# Mutating a minibinder against a Providencia nuclear transport factor 2 family protein

The target is a nuclear transport factor 2 family protein from Providencia.

Target sequence: MTNAQWVTQALNVVLGEDIGSLSVAKQYFSDKYIQVVDGKQINFNEFIAHLQVLKEATESIVITIKSIAEGDGCVHTQHLAKATKKDGSISEFEVFACFQIEDGKIIGHVFNPVINL

Starting minibinder: GAEERFKEAVKNNPKLKEVAEKNSEDLENLAFAFENLEEGASDYIERALAVNLKILIRDYGFTFDEIEDLFKAVGVDEEKSEKILDKVEELQ

The two are predicted to dock like this:
Amino acid sequence: MTNAQWVTQALNVVLGEDIGSLSVAKQYFSDKYIQVVDGKQINFNEFIAHLQVLKEATESIVITIKSIAEGDGCVHTQHLAKATKKDGSISEFEVFACFQIEDGKIIGHVFNPVINL
Amino acid sequence: GAEERFKEAVKNNPKLKEVAEKNSEDLENLAFAFENLEEGASDYIERALAVNLKILIRDYGFTFDEIEDLFKAVGVDEEKSEKILDKVEELQ
């Protein structure tokens, strides 16, 4: 399994099929995981906690990979996250992300939200 | 820490034992949230705890009094308990 295939599976499983599952997330993400979004750093436990909140707020989240590329020890993605809320409304986010991989696990995630100018 | 106190509370609470038998992941999520709350929690952890307590109410018939008893057993102070219960009410 390539790193790109591994990250694709992680996105679909951890953010979709088994969203909020601590045991499943530990299969893909390191407990040293650090995420940076809009200059704010969160750790693995805060990341999973947020996913548990998202699970309760949504009926589903579907990930669609628009483009993906492997780098040295990393995977770059352009993906869509389509969230269907409990009231039936839909929010869709385009994400550009870089996933750092060490020892077969995701240890870092840096992404830039789409700039709306 | 708080996770150990929660596991001890499960041993002494028939309703929590029933949760463990039906879906142990629900208890694992609560243990995770309680431990992280004690270690210096952010808003993310407080919201996750509230969501997981709502599951106890919605799916297992827990009352707010039973949730307060659980906070006391785990050692969550009254001010923090009230803050989290407010979040649980917002999710209703």
């Amino acid at each position: 399994m390539t790193n790109a295939q591994w990250v694709t599976q992680a996105l679909n499983v951890v953010l979709g099929e088994d969203i909020g599952s601590l045991s499943v997330a530990k299969q893909y993400f390191s407990d040293k995981y650090i995420q940076v979004v809009d200059g704010k750093q969160i750790n693995f436990n805060e990341f999973i906690a947020h996913l548990q909140v998202l699970k309760e707020a949504t009926e589903s989240i579907v990930i669609t990979i628009k483009s993906i590329a492997e780098g040295d020890g990393c995977v770059h993605t352009q993906h869509l996250a389509k969230a269907t809320k409990k009231d039936g409304s839909i929010s869709e986010f385009e994400v550009f992300a870089c996933f750092q991989i060490e020892d077969g696990k995701i240890i870092g995630h840096v992404f830039n939200p789409v700039i709306n100018l | 820490g708080a996770e150990e106190r929660f596991k001890e509370a499960v041993k002494n609470n028939p309703k929590l034992k029933e949760v463990a038998e039906k879906n142990s992941e629900d208890l694992e999520n609560l243990a995770f949230a309680f431990e992280n709350l004690e270690e210096g929690a952010s808003d993310y952890i407080e919201r996750a705890l509230a969501v997981n307590l709502k599951i106890l109410i919605r799916d297992y018939g827990f009352t707010f009094d039973e949730i307060e008893d659980l906070f006391k057993a785990v050692g969550v102070d009254e001010e923090k308990s009230e803050k989290i219960l407010d979040k649980v009410e917002e999710l209703q």

Every structure and binding outcome here comes from computation, not from experimental measurement.

## I45G/R58A

The first mutant, I45G/R58A, leaves predicted binding about the same and is not kept. Both positions are on the binder's helix 4. I45 only grazes target N45 and A49, and glycine similarly grazes E46 and A49. R58A removes a salt bridge to target E56. Nearby contacts reshuffle, with binder E39 gaining a hydrogen bond to target N45, so either the bridge matters little or other changes offset its loss.

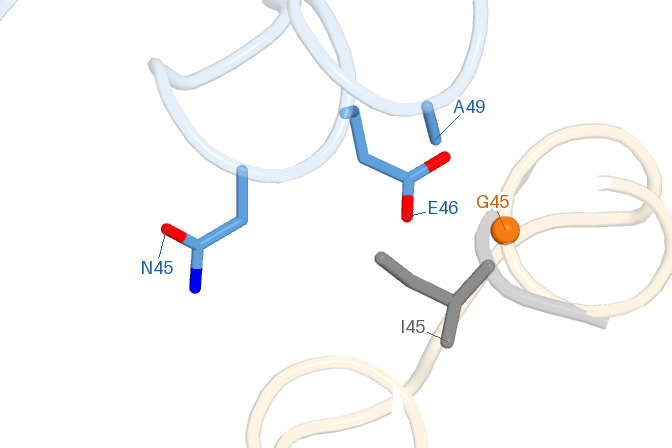
I45G beside target N45, E46 and A49, with the old side chain in gray, the new one in orange and target residues in blue. These views use one predicted model apiece and draw its polar contacts as dashes; the text follows the consensus of the predictions, so the two can differ.

## N29S/F32L

With N29S/F32L, predicted binding is much weaker, and the binder can no longer be placed reliably. In the working design, these helix 3 residues do a lot: N29 hydrogen-bonds to and rests against target Q52, while F32 covers target L22, N45 and A49. Two smaller side chains probably leave that surface underfilled, though their separate effects are unknown.

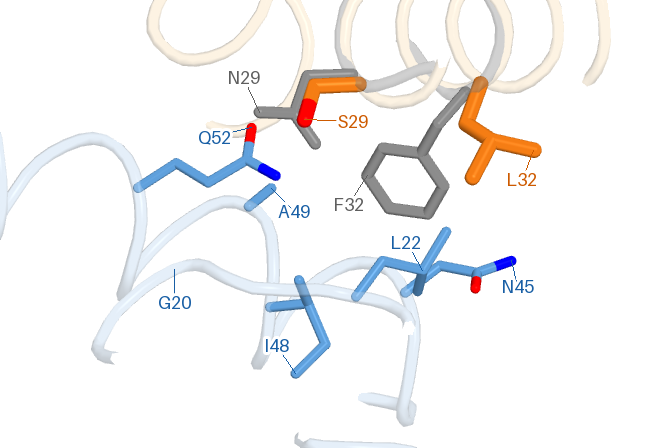
F32L and N29S overlaid on the earlier design's pose, with target G20, L22, N45, I48, A49 and Q52.

## Y44F

Y44F is computed to be strongly unfavorable. On binder helix 4, Y44 lies across target I42, E46 and H50, whereas phenylalanine keeps only H50. The mutation removes just a hydroxyl, and that group has no evident hydrogen bond to the target. The likelier cost is that the ring now covers less of the patch.

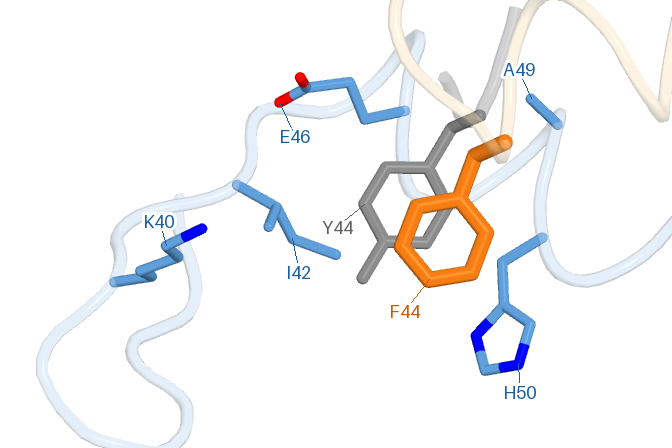
Y44F with target K40, I42, E46, A49 and H50.

## R58Y

Predicted binding is weaker for R58Y. The binder's arginine pairs with the negatively charged target E56, and the neutral tyrosine finds no lasting contact. Yet I45G/R58A gives up the same salt bridge with no net penalty, so the contacts alone do not explain this result.

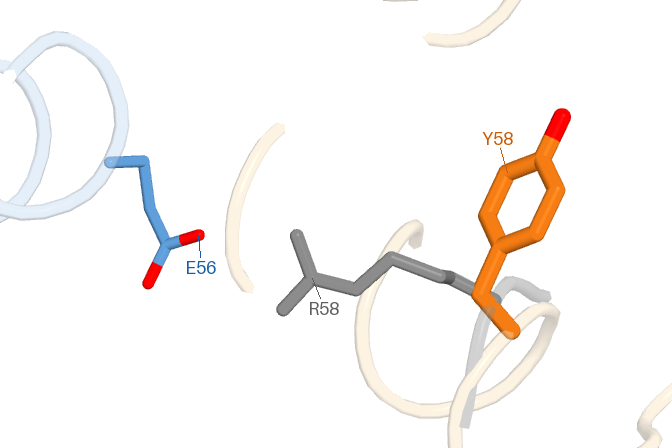
R58Y near target E56.

## N36S/N52L

N36S/N52L is computed to be favorable and becomes the working design. On helix 3, S36 stays against target N45 but lacks the asparagine's hydrogen bond. On helix 4, L52 trades a hydrogen bond to target Q52 for a faint touch.

The gains appear around them: binder E39 now hydrogen-bonds to target N45, F32 reaches target F44, and I45 settles against target E46. Binder F32 and V51 let go of target A49 and V53, respectively. The pair may allow the helices to seat better, but neither mutation can be credited alone.

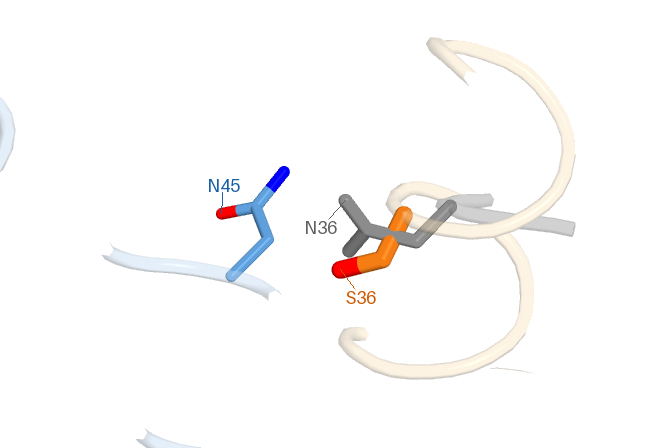
N36S beside target N45.

## N29E/I55T

Predicted binding is stronger with N29E/I55T, so both mutations are carried forward. Binder position 29 switches partners, leaving target Q52 to lie against target L22 and hydrogen-bond to its backbone. An exposed backbone NH near the start of a helix is a natural partner for a carboxylate. On helix 4, I55 only brushes target E56, and threonine makes no persistent contact.

Binder E25 also adds a hydrogen bond to target S23, L52 closes onto target Q52, and Y44 shifts from target I42 toward V53, while S42 loses its hold on target E46. The contacts point toward E29 as the contributor, without isolating it.

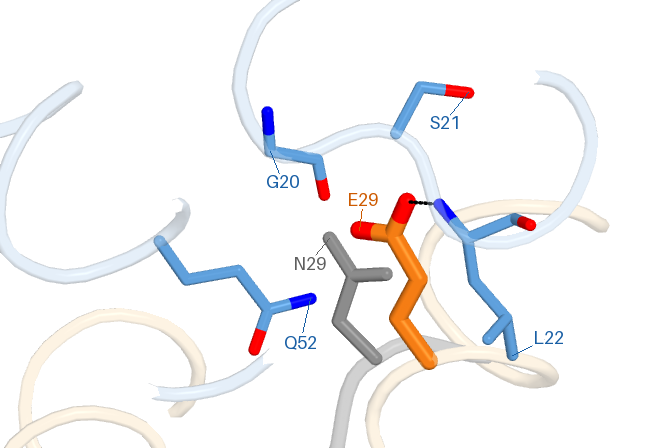
N29E with target G20, S21, L22 and Q52.

## E25S/E29Q

E25S/E29Q is computed to be highly unfavorable. Binder E25, on helix 3, hydrogen-bonds to target S21 and S23, and the short serine holds neither. Q29 leaves target L22 for the backbone of G20 and for Q52, while binder L52 loses its contact with that glutamine. Although Q29 still makes hydrogen bonds, removing both carboxylates appears to undo the grip on the target's S21–S23 stretch.

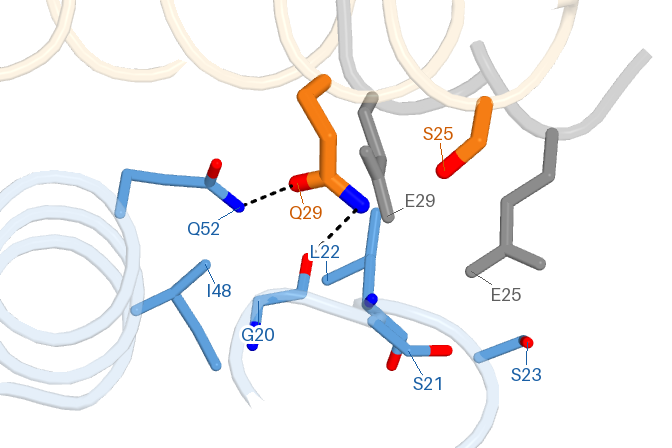
E29Q and E25S with target G20, S21, L22, S23, I48 and Q52.

## L52Y

L52Y makes little difference to predicted binding, and leucine stays. The binder's tyrosine still leans on target Q52 and adds a hydrogen bond to it. Binder S42 recovers target E46, but E25 loses target S23, and Y44 and R47 lose target V53. These exchanges may simply cancel.

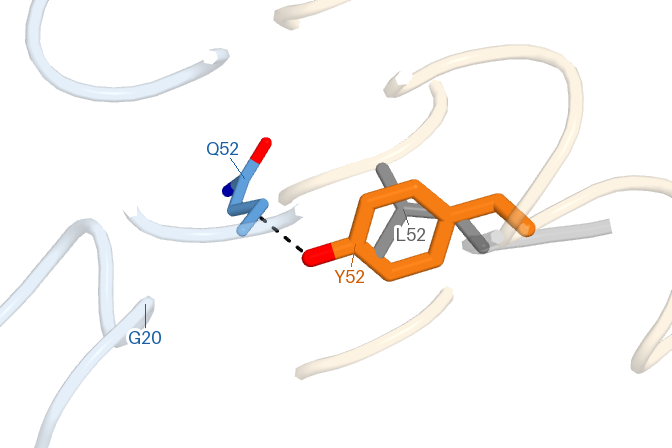
L52Y with target G20 and Q52.

## E29G/Y44I

For E29G/Y44I, predicted binding is weaker. Glycine gives up both of the binder glutamate's contacts with target L22 and only skims target Q52; it also tends to loosen a helix. At binder position 44, tyrosine's contacts with target H50 and V53 give way to isoleucine's with E46, A49 and H50. Even a restored salt bridge from binder R58 to target E56 does not rescue the pair, and this mutant alone cannot apportion the loss.

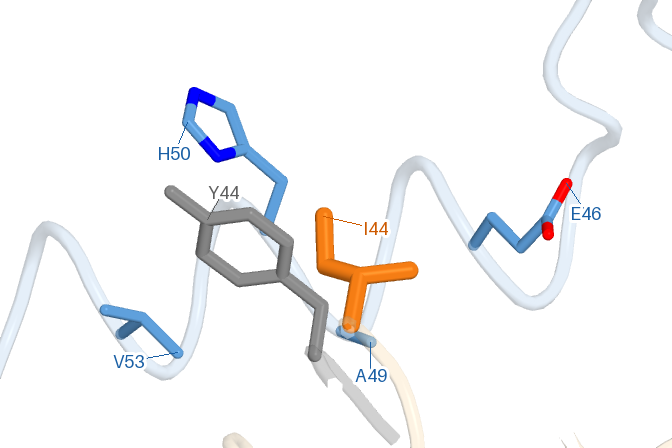
Y44I with target E46, A49, H50 and V53.

## R47M

R47M is computed to be roughly neutral and is not adopted. Arginine and methionine at this helix 4 position of the binder both rest on target V53. A valine offers only a nonpolar surface, so the contact probably uses arginine's hydrocarbon stem, which methionine can mimic without the charge.

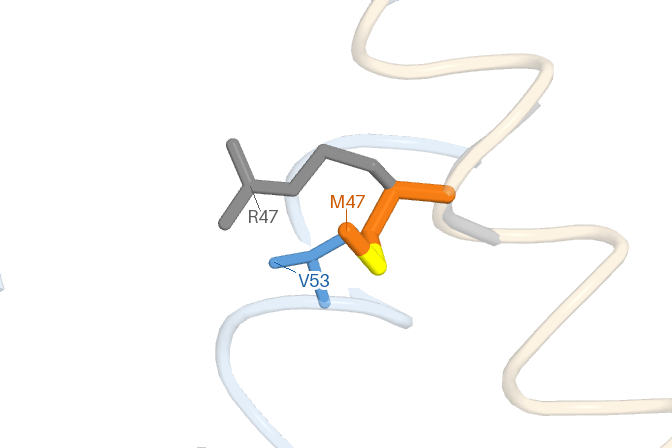
R47M beside target V53.

## S36L/S42H

Predicted binding is far weaker for S36L/S42H, and the binder adopts a different pose. In the working design, S36 sits against target N45, and the loop residue S42 lightly touches target E46. In the mutant, L36 meets target E56, farther along the same target helix, and H42 grazes it too. One or both larger side chains may not fit the original arrangement.

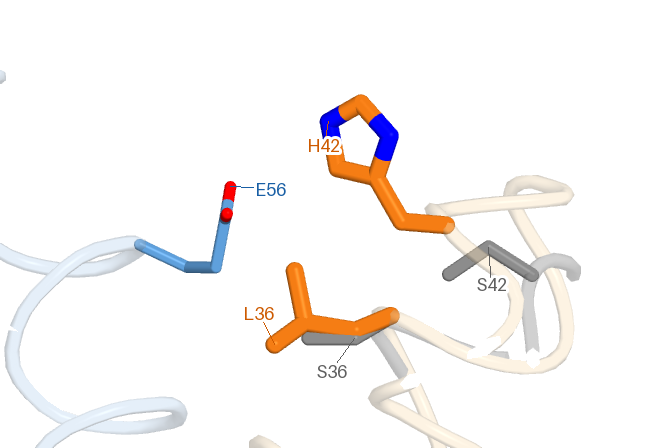
S36L and S42H near target E56, with the old binder overlaid on the new pose.

## E25N/I45F

E25N/I45F is computed to be very unfavorable, yielding no dependable model of the complex. The shorter, uncharged asparagine may fail to reproduce binder E25's hydrogen bonds to target S21 and S23. Phenylalanine may also be too bulky where binder I45 meets target E46. Either could be responsible.

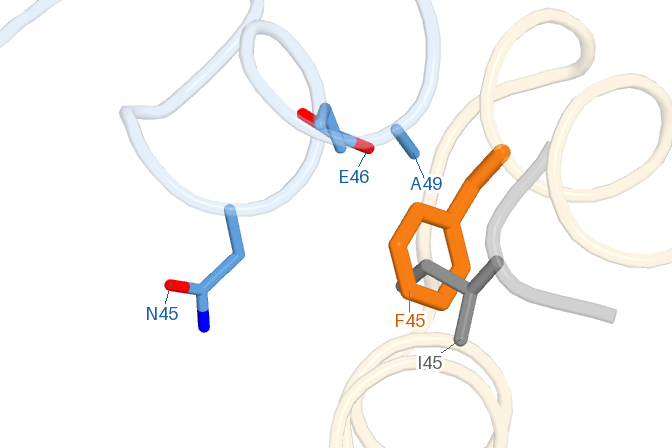
I45F with target N45, E46 and A49.

## A48P

With A48P, predicted binding is much weaker, and the binder's position becomes uncertain. Binder A48 sits within helix 4, directly against target A49. Proline lacks the backbone NH that a helix needs for hydrogen bonding, so it probably distorts a helix that supplies much of the interface.

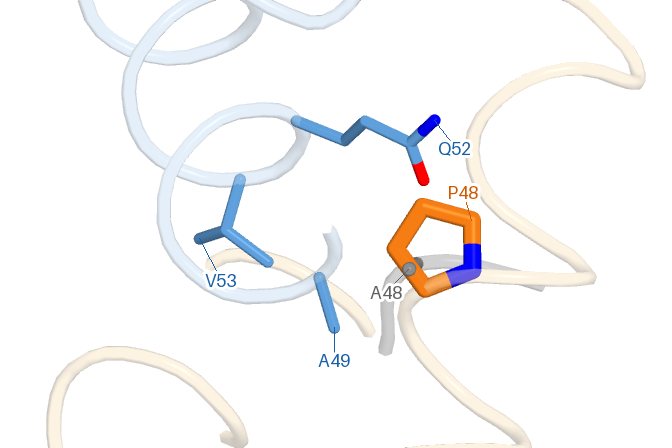
A48P with target A49, Q52 and V53.

## E25H/L91D

E25H/L91D is computed to be strongly unfavorable, with no trustworthy placement on the target. Histidine replaces the binder carboxylate that holds target S21 and S23. On helix 6, L91 just reaches target E56, and aspartate there could repel it. All three mutants that replace E25 fare badly, which suggests it matters, but each carries a second mutation.

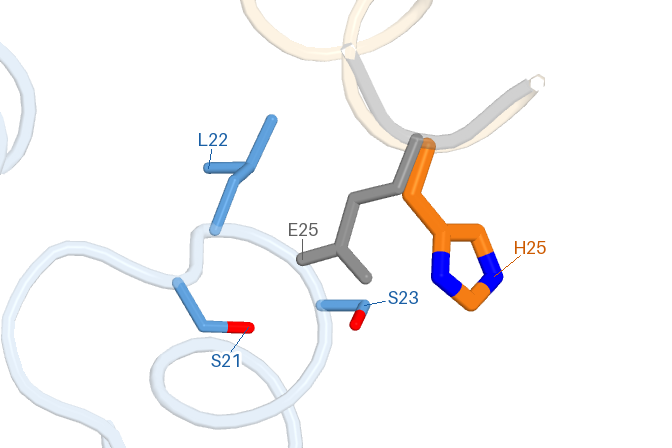
E25H overlaid on the earlier design's pose, with target S21, L22 and S23.

## L52Q/L91Y

Predicted binding is weaker with L52Q/L91Y. The binder's new glutamine hydrogen-bonds to target Q52 but lacks leucine's snug contact with it, and Y91 loses the faint touch on target E56. Since leucine and tyrosine at 52 both lie against the target glutamine and perform alike, covering it may matter more than hydrogen bonding to it. The mutation at 91 leaves that uncertain.

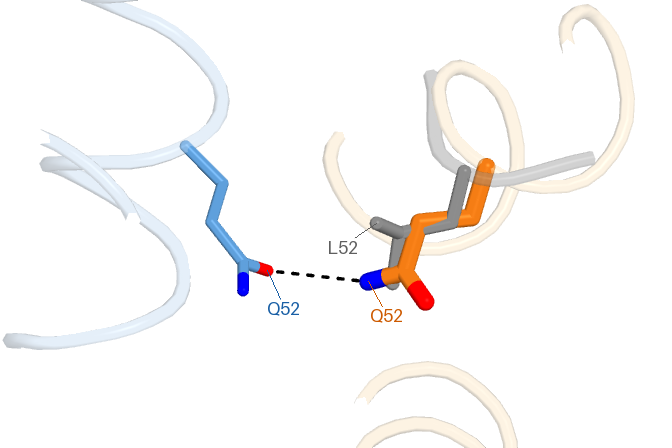
L52Q beside target Q52.

## Y44I

On its own, Y44I is computed to be favorable and joins the working design. The binder's isoleucine keeps tyrosine's contacts with target H50 and V53 and adds E46 and A49. A compact, branched side chain seems to fit between these turns of the target helix better than a flat ring. Broad coverage would also explain why phenylalanine, touching only H50 in the starting design, does poorly.

This mutant differs from E29G/Y44I only at binder position 29, so the earlier loss can now be traced to replacing E29 with glycine.

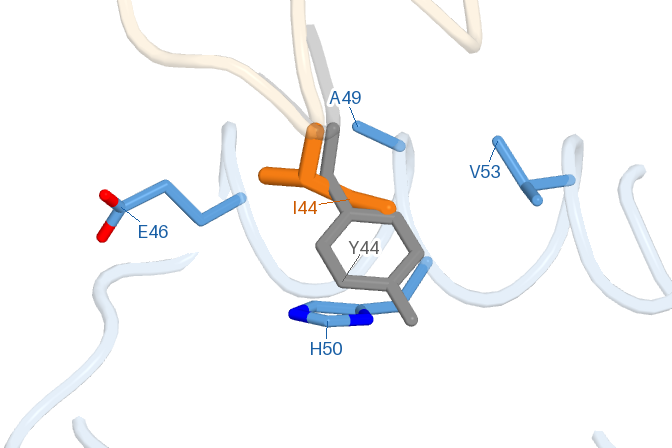
Y44I with target E46, A49, H50 and V53.

## The final design

The best design carries N29E/N36S/Y44I/N52L/I55T. Its predicted binding is much stronger than that of the starting design, and its interface is modelled with confidence.

Final sequence: GAEERFKEAVKNNPKLKEVAEKNSEDLEELAFAFESLEEGASDIIERALAVLLKTLIRDYGFTFDEIEDLFKAVGVDEEKSEKILDKVEELQ

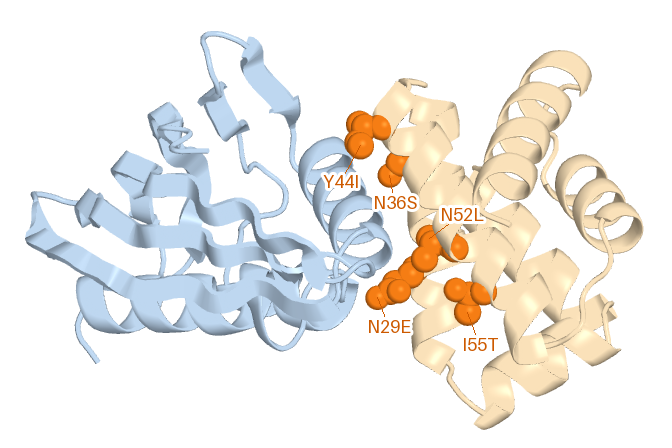
The final complex, with the target in pale blue, the binder in pale orange and the side chains that differ from the start as orange spheres.

## What this target wants from a binder

The predictions favor a binder that grips the target's S21–S23 stretch with helix 3 and lays helix 4 along the target helix running from F44 to E56.

On binder helix 3, they favor glutamates at 25 and 29, the first hydrogen-bonding to target S21 and S23, the second to the backbone of L22. The evidence is more direct for E29. Binder F32 supplies a large hydrophobic ring against target L22, F44, N45 and I48, although it is never varied alone. At target N45, a small S36 sits close while binder E39 provides the hydrogen bond.

On binder helix 4, the predictions favor a branched hydrophobic residue at 44, spanning target E46, A49, H50 and V53. Alanine at 48 fits against target A49, and leucine or tyrosine at 52 covers target Q52. Binder I45 contacts target E46, while V51 and a salt bridge from K54 engage target E56. Position 47 accepts methionine as readily as arginine, and the final interface does without a steady R58 salt bridge.

The predictions disfavor glycine at binder position 29, phenylalanine at 44, proline at 48 and tyrosine at 58. On the less certain evidence of double mutants, they also argue against replacing E25, shrinking 29 and 32 together, enlarging 36 and 42 together, or combining glutamine at 52 with tyrosine at 91.